# A nanobody against a DUF86 domain-containing protein

The target was a DUF86 domain-containing protein from candidate bacterial phyla: MTSIDIIENKRSAIEKYLKILKTYKKYSQKIIKQNVTLKGAVERYLYLVIQSAIDLAEAVISFKNLRKPTEYRETFEILFEEHLIPNSLKEKLIKMTGFRNVVAHDYTKLDFAVVYNVLKNRLVDIQQFSVAIKKQFKL

The starting binder was a 117-residue nanobody (VHH): EVQLVESGGGLVQPGGSLTLSCAASGFTFSNSIMAWYRQAPGKKRELVAYIDKDDITYYMKSVKGRFTISRDNAKNSVYLQMNSLRAEDTAVYYCAAVLLANGRQYWGQGTLVTVSS

Predicted complex (target, then binder):
């Protein structure tokens, strides 16, 4: 239940969504923006990969019996406090929780340039998190 | 040439069921997002459901639990099973394909679904 297998399952979900998102990185902003189906798929997969990162952080917190977070951004603060991720990665992942919240609740007000920038430039931050946890737990 | 041919529309009573089919040709079907849209009189065309190349699905809130999208890559076909139909489901239903090779979206001609007592 709170075993290393749960941590690997959550990390595996991140890798799955990153692989899917790589197929969408080749499109220009214009192509994605003008194609409602493609735009929806990209936004959904970005939401899912960020949620999977939060889920992984929560699994690590549970496995190590750390203090319980009260909100999503705190999951990454706790991992930093425990020396599991560096401050620069923590800051980047916290920004991603803000993005995830907007996508979940107010996506119609979200500037698509921000969505596109996350797709093109910010997935590496989530990959770095996956790798950091892999190394920490020798997966 | 990309072609999408819908079938299965018709008149049905509230609470009834219909299965829509869309036969596709002219592209690598397995490398596509397939979708159903609908347009009711006086309303904007809206996304009903999609299924991507990995069988991950999306449903609009009002149809979730009642409608099921599926694909058969061997038959180059996508289906929409519509159960527990309501008057508000009355619309022209369109098959759409996003070709993942180029990101372009193509449309069928539509099939009319009328839910009326």
């Amino acid at each position: 239940m709170t075993s290393i297998d749960i941590i690997e399952n959550k990390r595996s979900a991140i890798e799955k969504y990153l692989k899917i998102l790589k197929t969408y990185k080749k499109y220009s902003q214009k192509i994605i923006k003008q194609n409602v189906t493609l735009k929806g798929a990209v936004e959904r997969y970005l939401y899912l990969v960020i949620q999977s990162a939060i889920d992984l952080a929560e699994a690590v917190i549970s496995f190590k019996n750390l203090r319980k977070p009260t909100e999503y951004r705190e999951t990454f603060e706790i991992l930093f406090e425990e020396h599991l991720i560096p401050n620069s990665l923590k800051e980047k992942l916290i920004k991603m929780t803000g993005f995830r919240n907007v996508v979940a609740h107010d996506y119609t007000k979200l500037d698509f340039a921000v969505v596109y920038n996350v797709l093109k430039n910010r997935l590496v931050d989530i990959q770095q998190f996956s790798v950091a946890i892999k190394k920490q737990f020798k997966l | 040439e990309v072609q999408l041919v819908e079938s299965g529309g018709g008149l049905v009573q509230p609470g009834g069921s219909l299965t829509l089919s869309c036969a596709a040709s002219g592209f690598t079907f397995s490398n596509s997002i397939m979708a159903w849209y609908r347009q009711a009189p006086g309303k904007k065309r809206e996304l009903v459901a999609y299924i991507d190349k990995d069988d991950i699905t999306y449903y609009m809130k009002s149809v979730k639990g009642r409608f099921t999208i599926s694909r058969d890559n061997a038959k180059n076909s996508v289906y929409l099973q519509m159960n527990s139909l309501r008057a508000e489901d009355t619309a022209v239903y369109y098959c759409a394909a996003v070709l993942l090779a180029n990101g372009r979206q193509y449309w069928g001609q539509g099939t009319l679904v009328t839910v009326s007592s």

The site was largely helical, with loop residues Lys26, Tyr27 and Asn35 of the target also taking part. Numbering runs sequentially along each chain rather than by an antibody scheme, and residues belong to the binder unless marked as the target's.

At the start, target Thr37 received hydrogen bonds from Tyr37 and Gln105 while Ile33, Tyr50 and Val98 packed around it. Asp52 and Ile56 in CDR2 met target Tyr45, Ile33 and Leu100 lay against target Tyr24, and the CDR3 backbone hydrogen-bonded to the target's loop residues. All structures and outcomes here were computed, and none was measured in an assay.

## CDR2 and the target's helical face

After p.Tyr50Leu, the binder showed a loss in predicted affinity relative to the starting design, which served as the current lead. Tyr50 had rested against target Thr37 and Ala41, whereas the leucine variant could not be placed with confidence. A shorter, branched side chain may cover these small residues less well than a broad ring.

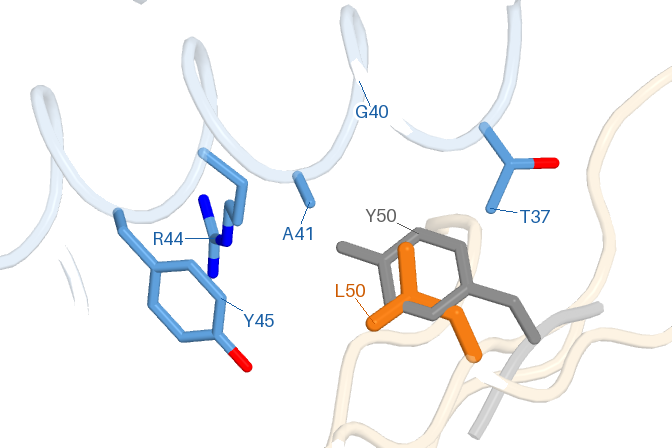
The p.Tyr50Leu substitution near target Thr37 and Ala41, with the old side chain gray, the new one orange and target residues blue. Only one of the repeated predictions is pictured each time, with dashes for its possible hydrogen bonds; the discussion ignores those that don't recur across predictions.

With p.Asp52Phe and p.Gln105Ser together, modelled binding deteriorated. Asp52 had hydrogen-bonded to target Tyr45, and Gln105 in CDR3 had touched target Asn35 while bonding to target Thr37. Phenylalanine lacks the polar group and serine may lack the reach, but no reliable complex emerged, and neither substitution could be blamed alone.

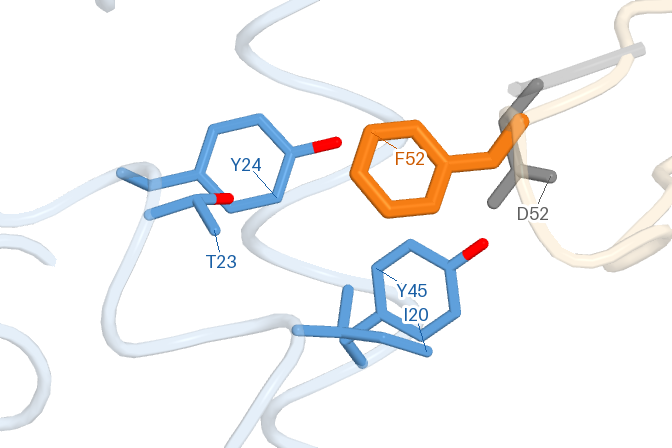
The p.Asp52Phe substitution with target Ile20, Thr23, Tyr24 and Tyr45.

## Around target Asn35 and Thr37

Given p.Gly103Val, binding was expected to diminish. The backbone of Gly103 in CDR3 had hydrogen-bonded to target Asn35, and with valine the binder's placement became uncertain. Glycine permits backbone angles that a beta-branched residue resists, so the loop may have lost its shape.

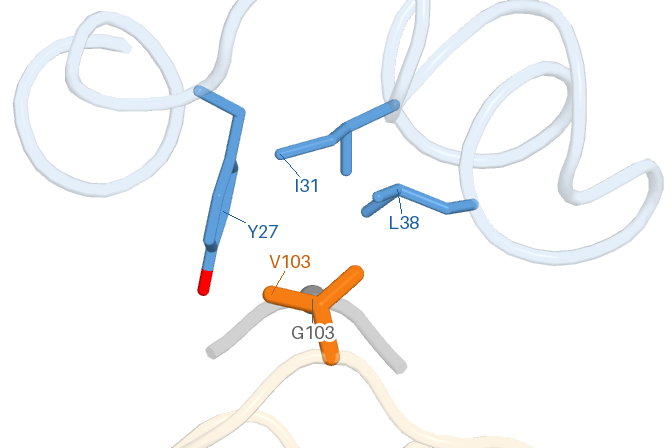
The p.Gly103Val substitution beside target Tyr27, Ile31 and Leu38.

The design combining p.Val98Leu and p.Gly103Trp looked like a worse binder than the current lead in the prediction. It enlarged both the valine lying against target Thr37 and the glycine bonded to target Asn35. Crowding was plausible, although there was no dependable structure to show it and the two effects could not be separated.

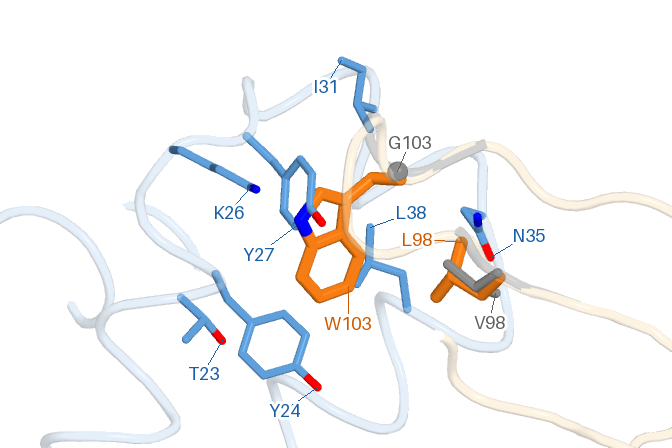
The p.Val98Leu and p.Gly103Trp variant laid onto the earlier design's pose, near target Tyr24, Tyr27, Asn35 and Leu38.

After p.Ala35Val in CDR1, predicted affinity fell. Ala35 had only grazed target Thr37, yet the variant had no convincing docked arrangement. So faint a contact did not explain the loss; the extra bulk may have disturbed neighbouring binder residues.

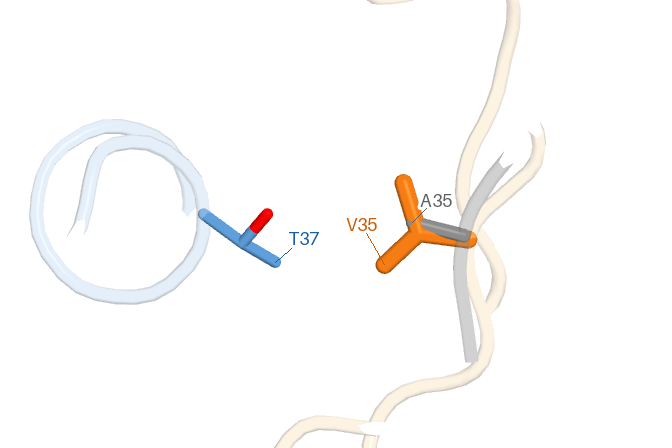
The p.Ala35Val substitution next to target Thr37.

With p.Gly103Met, computed binding weakened against the current lead. No trustworthy complex remained in which to look for the backbone bond to target Asn35. Methionine is flexible and unbranched, which suggested that the difficulty at this position went beyond valine's branching.

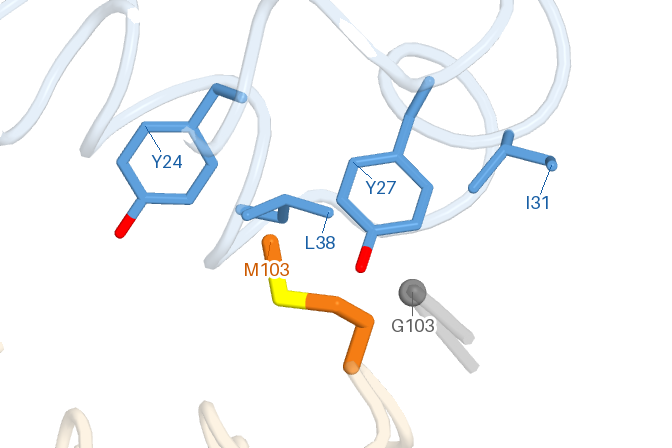
The p.Gly103Met substitution among target Tyr24, Tyr27, Ile31 and Leu38.

Given p.Tyr50Met with p.Gly103Tyr, the expectation was diminished binding. The pair removed the ring over target Thr37 and Ala41 and added one where glycine had bonded to target Asn35. The binding mode was unresolved, and either change could have been responsible.

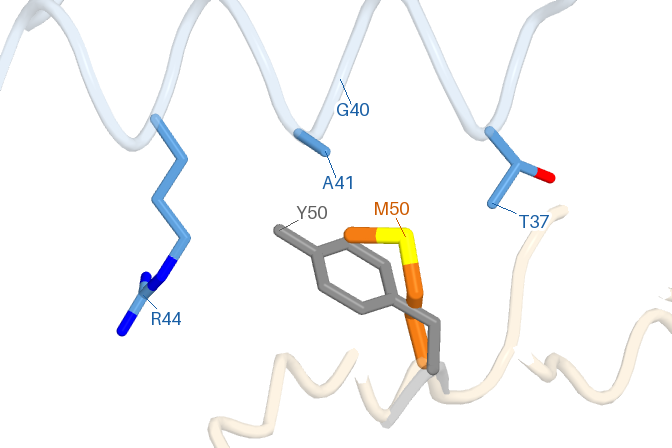
The p.Tyr50Met substitution, with the variant laid onto the earlier design's pose, near target Thr37, Gly40, Ala41 and Arg44.

The p.Gly103Ser variant was modelled as a poorer binder than the current lead. Even this small side chain, at the residue bonded to target Asn35, left the docking in doubt. Since serine, valine and methionine each fared worse alone, the position probably depended on glycine's backbone freedom or had no room for a side chain.

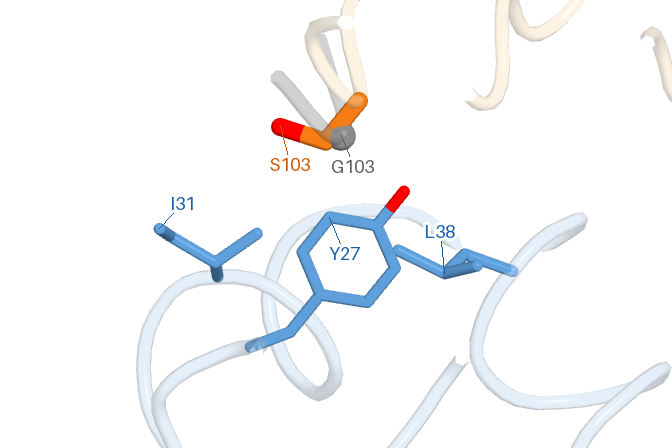
The p.Gly103Ser substitution beside target Tyr27, Ile31 and Leu38.

## Along CDR2

After p.Asp54Gly, predicted affinity was about level with the current lead. Asp54 had brushed target Ile20, and glycine made similarly faint contact with target Lys16, Ile20 and Tyr45. Elsewhere, Ile33 reached target Leu38, and new hydrogen bonds joined Tyr50 to the target Ala41 backbone and Gln105 to target Asn35. These additions brought no clear benefit, and the substitution was not kept.

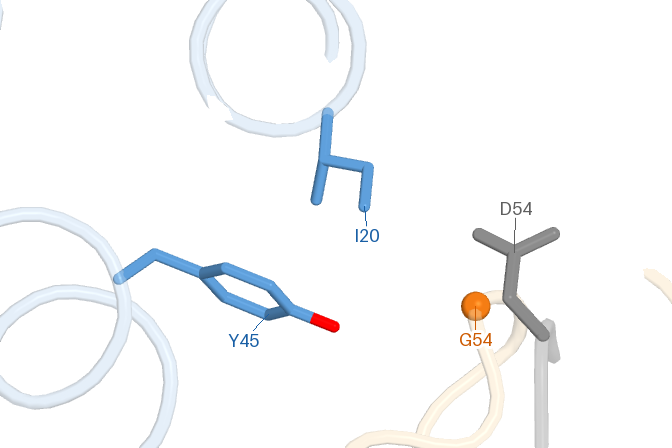
The p.Asp54Gly substitution with target Ile20 and Tyr45.

With p.Tyr50Glu, modelled binding deteriorated. The ring's packing against target Thr37 and Ala41 gave way to an uncertain complex. Burying a carboxylate is costly, and neither of those residues offers a compensating charge, which may have compounded the loss of the ring.

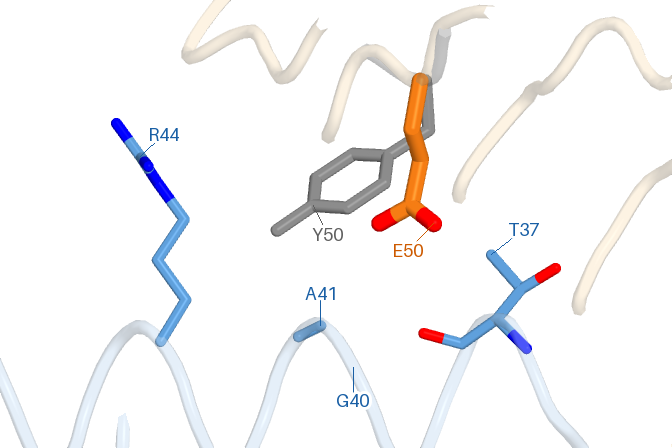
The p.Tyr50Glu variant laid onto the earlier design's pose, by target Thr37, Gly40, Ala41 and Arg44.

Given p.Tyr50Gln, weaker binding was expected. This neutral counterpart of glutamate also yielded no reliable fit over target Thr37 and Ala41, so negative charge alone was unlikely to explain the previous result.

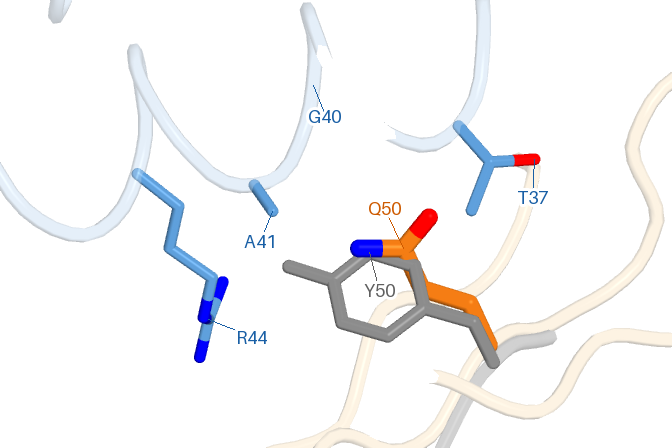
The p.Tyr50Gln substitution facing target Thr37, Gly40, Ala41 and Arg44.

The p.Tyr50Lys variant looked worse than the current lead in predicted binding. It put a positive charge where tyrosine had covered target Thr37 and Ala41, near target Arg44, and could not be docked confidently. Repulsion was possible, but the missing tyrosine ring was the simplest explanation shared by the aliphatic, acidic, amide and basic replacements.

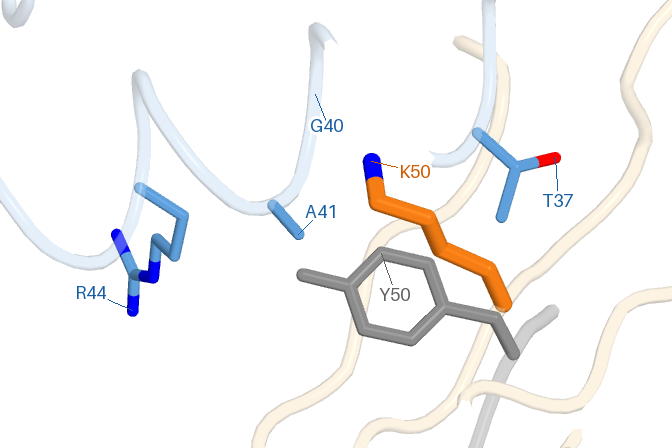
The p.Tyr50Lys substitution facing target Thr37, Gly40, Ala41 and Arg44.

After p.Lys53Arg, the binder showed a gain in predicted affinity. Lysine had made no lasting contact, whereas arginine hydrogen-bonded to target Thr23, probably helped by its longer reach and several donor groups. Framework Leu47 also met target Val36, and Tyr50 bonded to the target Ala41 backbone. This design became the current lead.

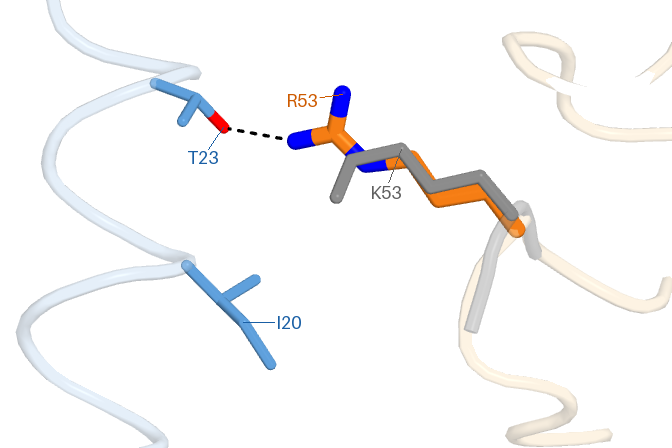
The p.Lys53Arg substitution near target Ile20 and Thr23.

With p.Asp52Leu added to that lead, computed binding improved greatly. Aspartate had both touched and hydrogen-bonded to target Tyr45; leucine gave up the bond and nestled against target Ala41 and Tyr45. A methyl group and an aromatic ring make a largely nonpolar surface, which probably suited leucine better than a charge that must shed water. The earlier phenylalanine here was also nonpolar, but it was bulkier and came with a second substitution.

Elsewhere, Tyr37 gained packing with target Val36, as did Asp54 with target Tyr45. Tyr50 lost its bond to the target Ala41 backbone, and Gln105 its packing against target Asn35. Leu52 was carried forward with Arg53.

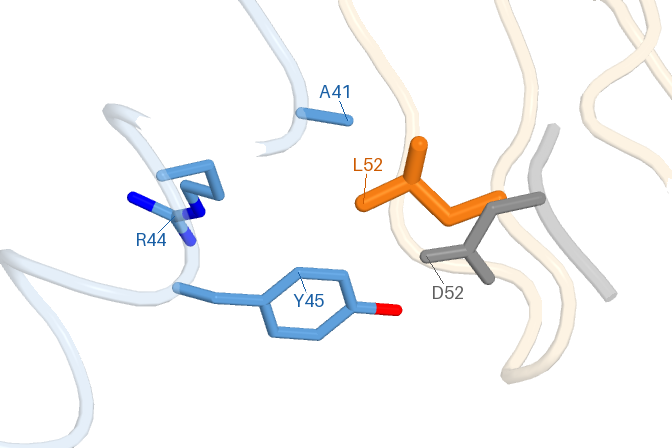
The p.Asp52Leu substitution with target Ala41, Arg44 and Tyr45.

Given p.Asn31Ser and p.Ile56Leu, binding was expected to improve over the current lead. Neither residue at position 31 in CDR1 held a steady contact. Ile56 had by then been lying against target Arg44, while leucine only skimmed target Arg44, Tyr45 and Leu48, so the local contacts did not explain the gain. Farther away, Ile33 and Val98 now met target Leu38 and Leu100 met target Thr23, suggesting a subtle reseating of the binder. Both substitutions were kept, though neither could be credited alone.

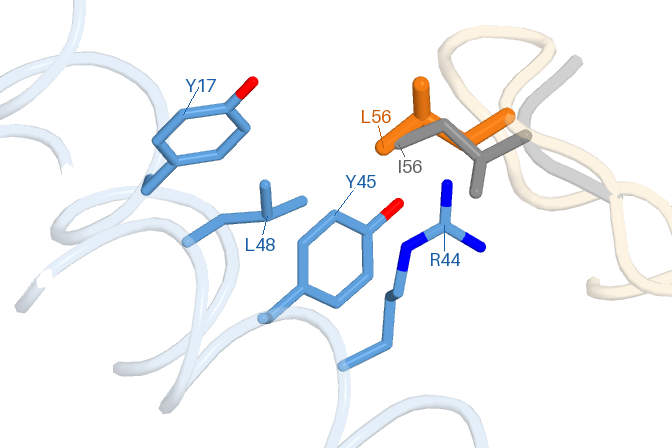
The p.Ile56Leu substitution among target Tyr17, Arg44, Tyr45 and Leu48.

The design with p.Leu52Ile and p.Leu56Trp was modelled as a far worse binder than the current lead. Isoleucine retained the contacts with target Ala41 and Tyr45, and tryptophan leaned on target Arg44 more fully than leucine had. Although Leu47 also reached target Thr37, Tyr37 lost both its hydrogen bond to that residue and its packing with target Val36, and Tyr50 lost its packing with target Gly40. The added bulk or altered branching may have shifted the binder at the expense of these central contacts. Neither change was retained.

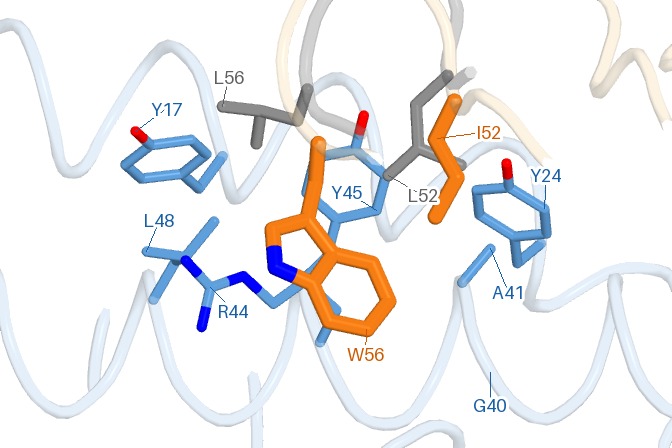
The p.Leu52Ile and p.Leu56Trp substitutions near target Gly40, Ala41, Arg44 and Tyr45.

## CDR3 beside target Tyr24

After p.Leu100Phe, the binder showed a large loss in predicted affinity. Leucine had fitted against target Thr23 and Tyr24, whereas phenylalanine lay against target Thr23 and Lys26. The backbone hydrogen bonds to target Lys26 and Tyr27 survived, which pointed to side-chain fit: the rigid ring apparently could not take leucine's place beside target Tyr24. Leu100 stayed.

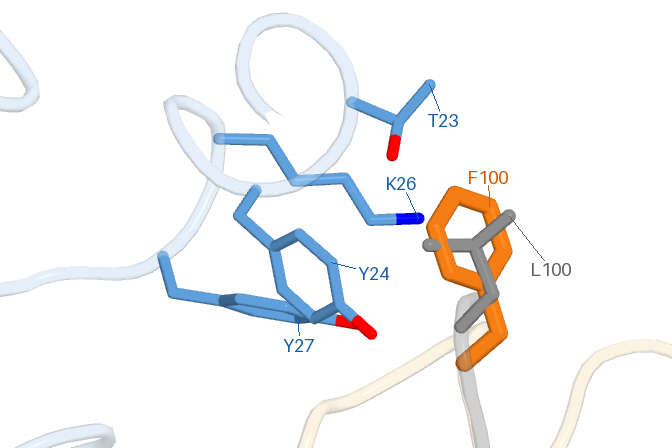
The p.Leu100Phe substitution with target Thr23, Tyr24, Lys26 and Tyr27.

## The whole interface

The best design carried p.Asn31Ser, p.Asp52Leu, p.Lys53Arg and p.Ile56Leu. It was predicted to bind far better than the start, with a confidently modelled interface.

Its sequence was: EVQLVESGGGLVQPGGSLTLSCAASGFTFSSSIMAWYRQAPGKKRELVAYILRDDLTYYMKSVKGRFTISRDNAKNSVYLQMNSLRAEDTAVYYCAAVLLANGRQYWGQGTLVTVSS

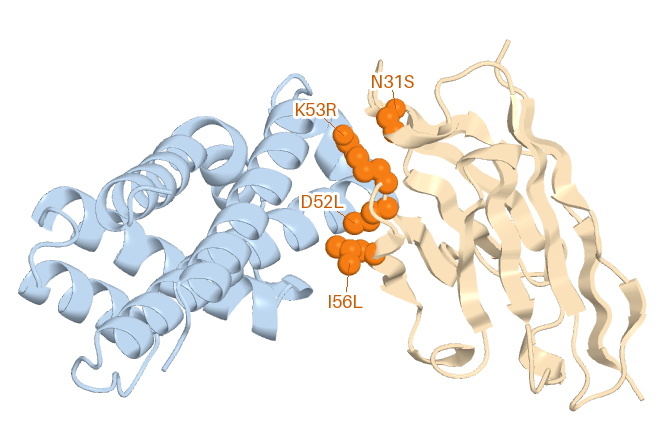
The final complex, with the target pale blue, the binder pale orange and side chains that differ from the start as orange spheres.

The predictions favored a binder that enclosed target Thr37 with Ile33, Tyr50, Val98 and a hydrogen bond from Tyr37, with Leu47 alongside on target Val36. In CDR3 they favored leucine at 100, against target Tyr24, and glycine at 103, while Gln105 supplied a hydrogen bond to target Asn35.

In CDR2 they favored tyrosine at 50, nonpolar leucine at 52 against target Ala41 and Tyr45, and arginine at 53, which reached target Ile20 and Thr23. In the final model the Thr57 backbone bonded to target Arg44, and Asp54, though dispensable earlier, formed a salt bridge with target Lys16 and a hydrogen bond with target Tyr45.

They disfavored every tested replacement of Tyr50 or Gly103, the larger valine at 35 and phenylalanine at 100, and the pairing of Ile52 with Trp56. Overall, they favored preserving the fit around target Thr37 and along CDR3 while matching the CDR2 side chains more closely to the target's helical face.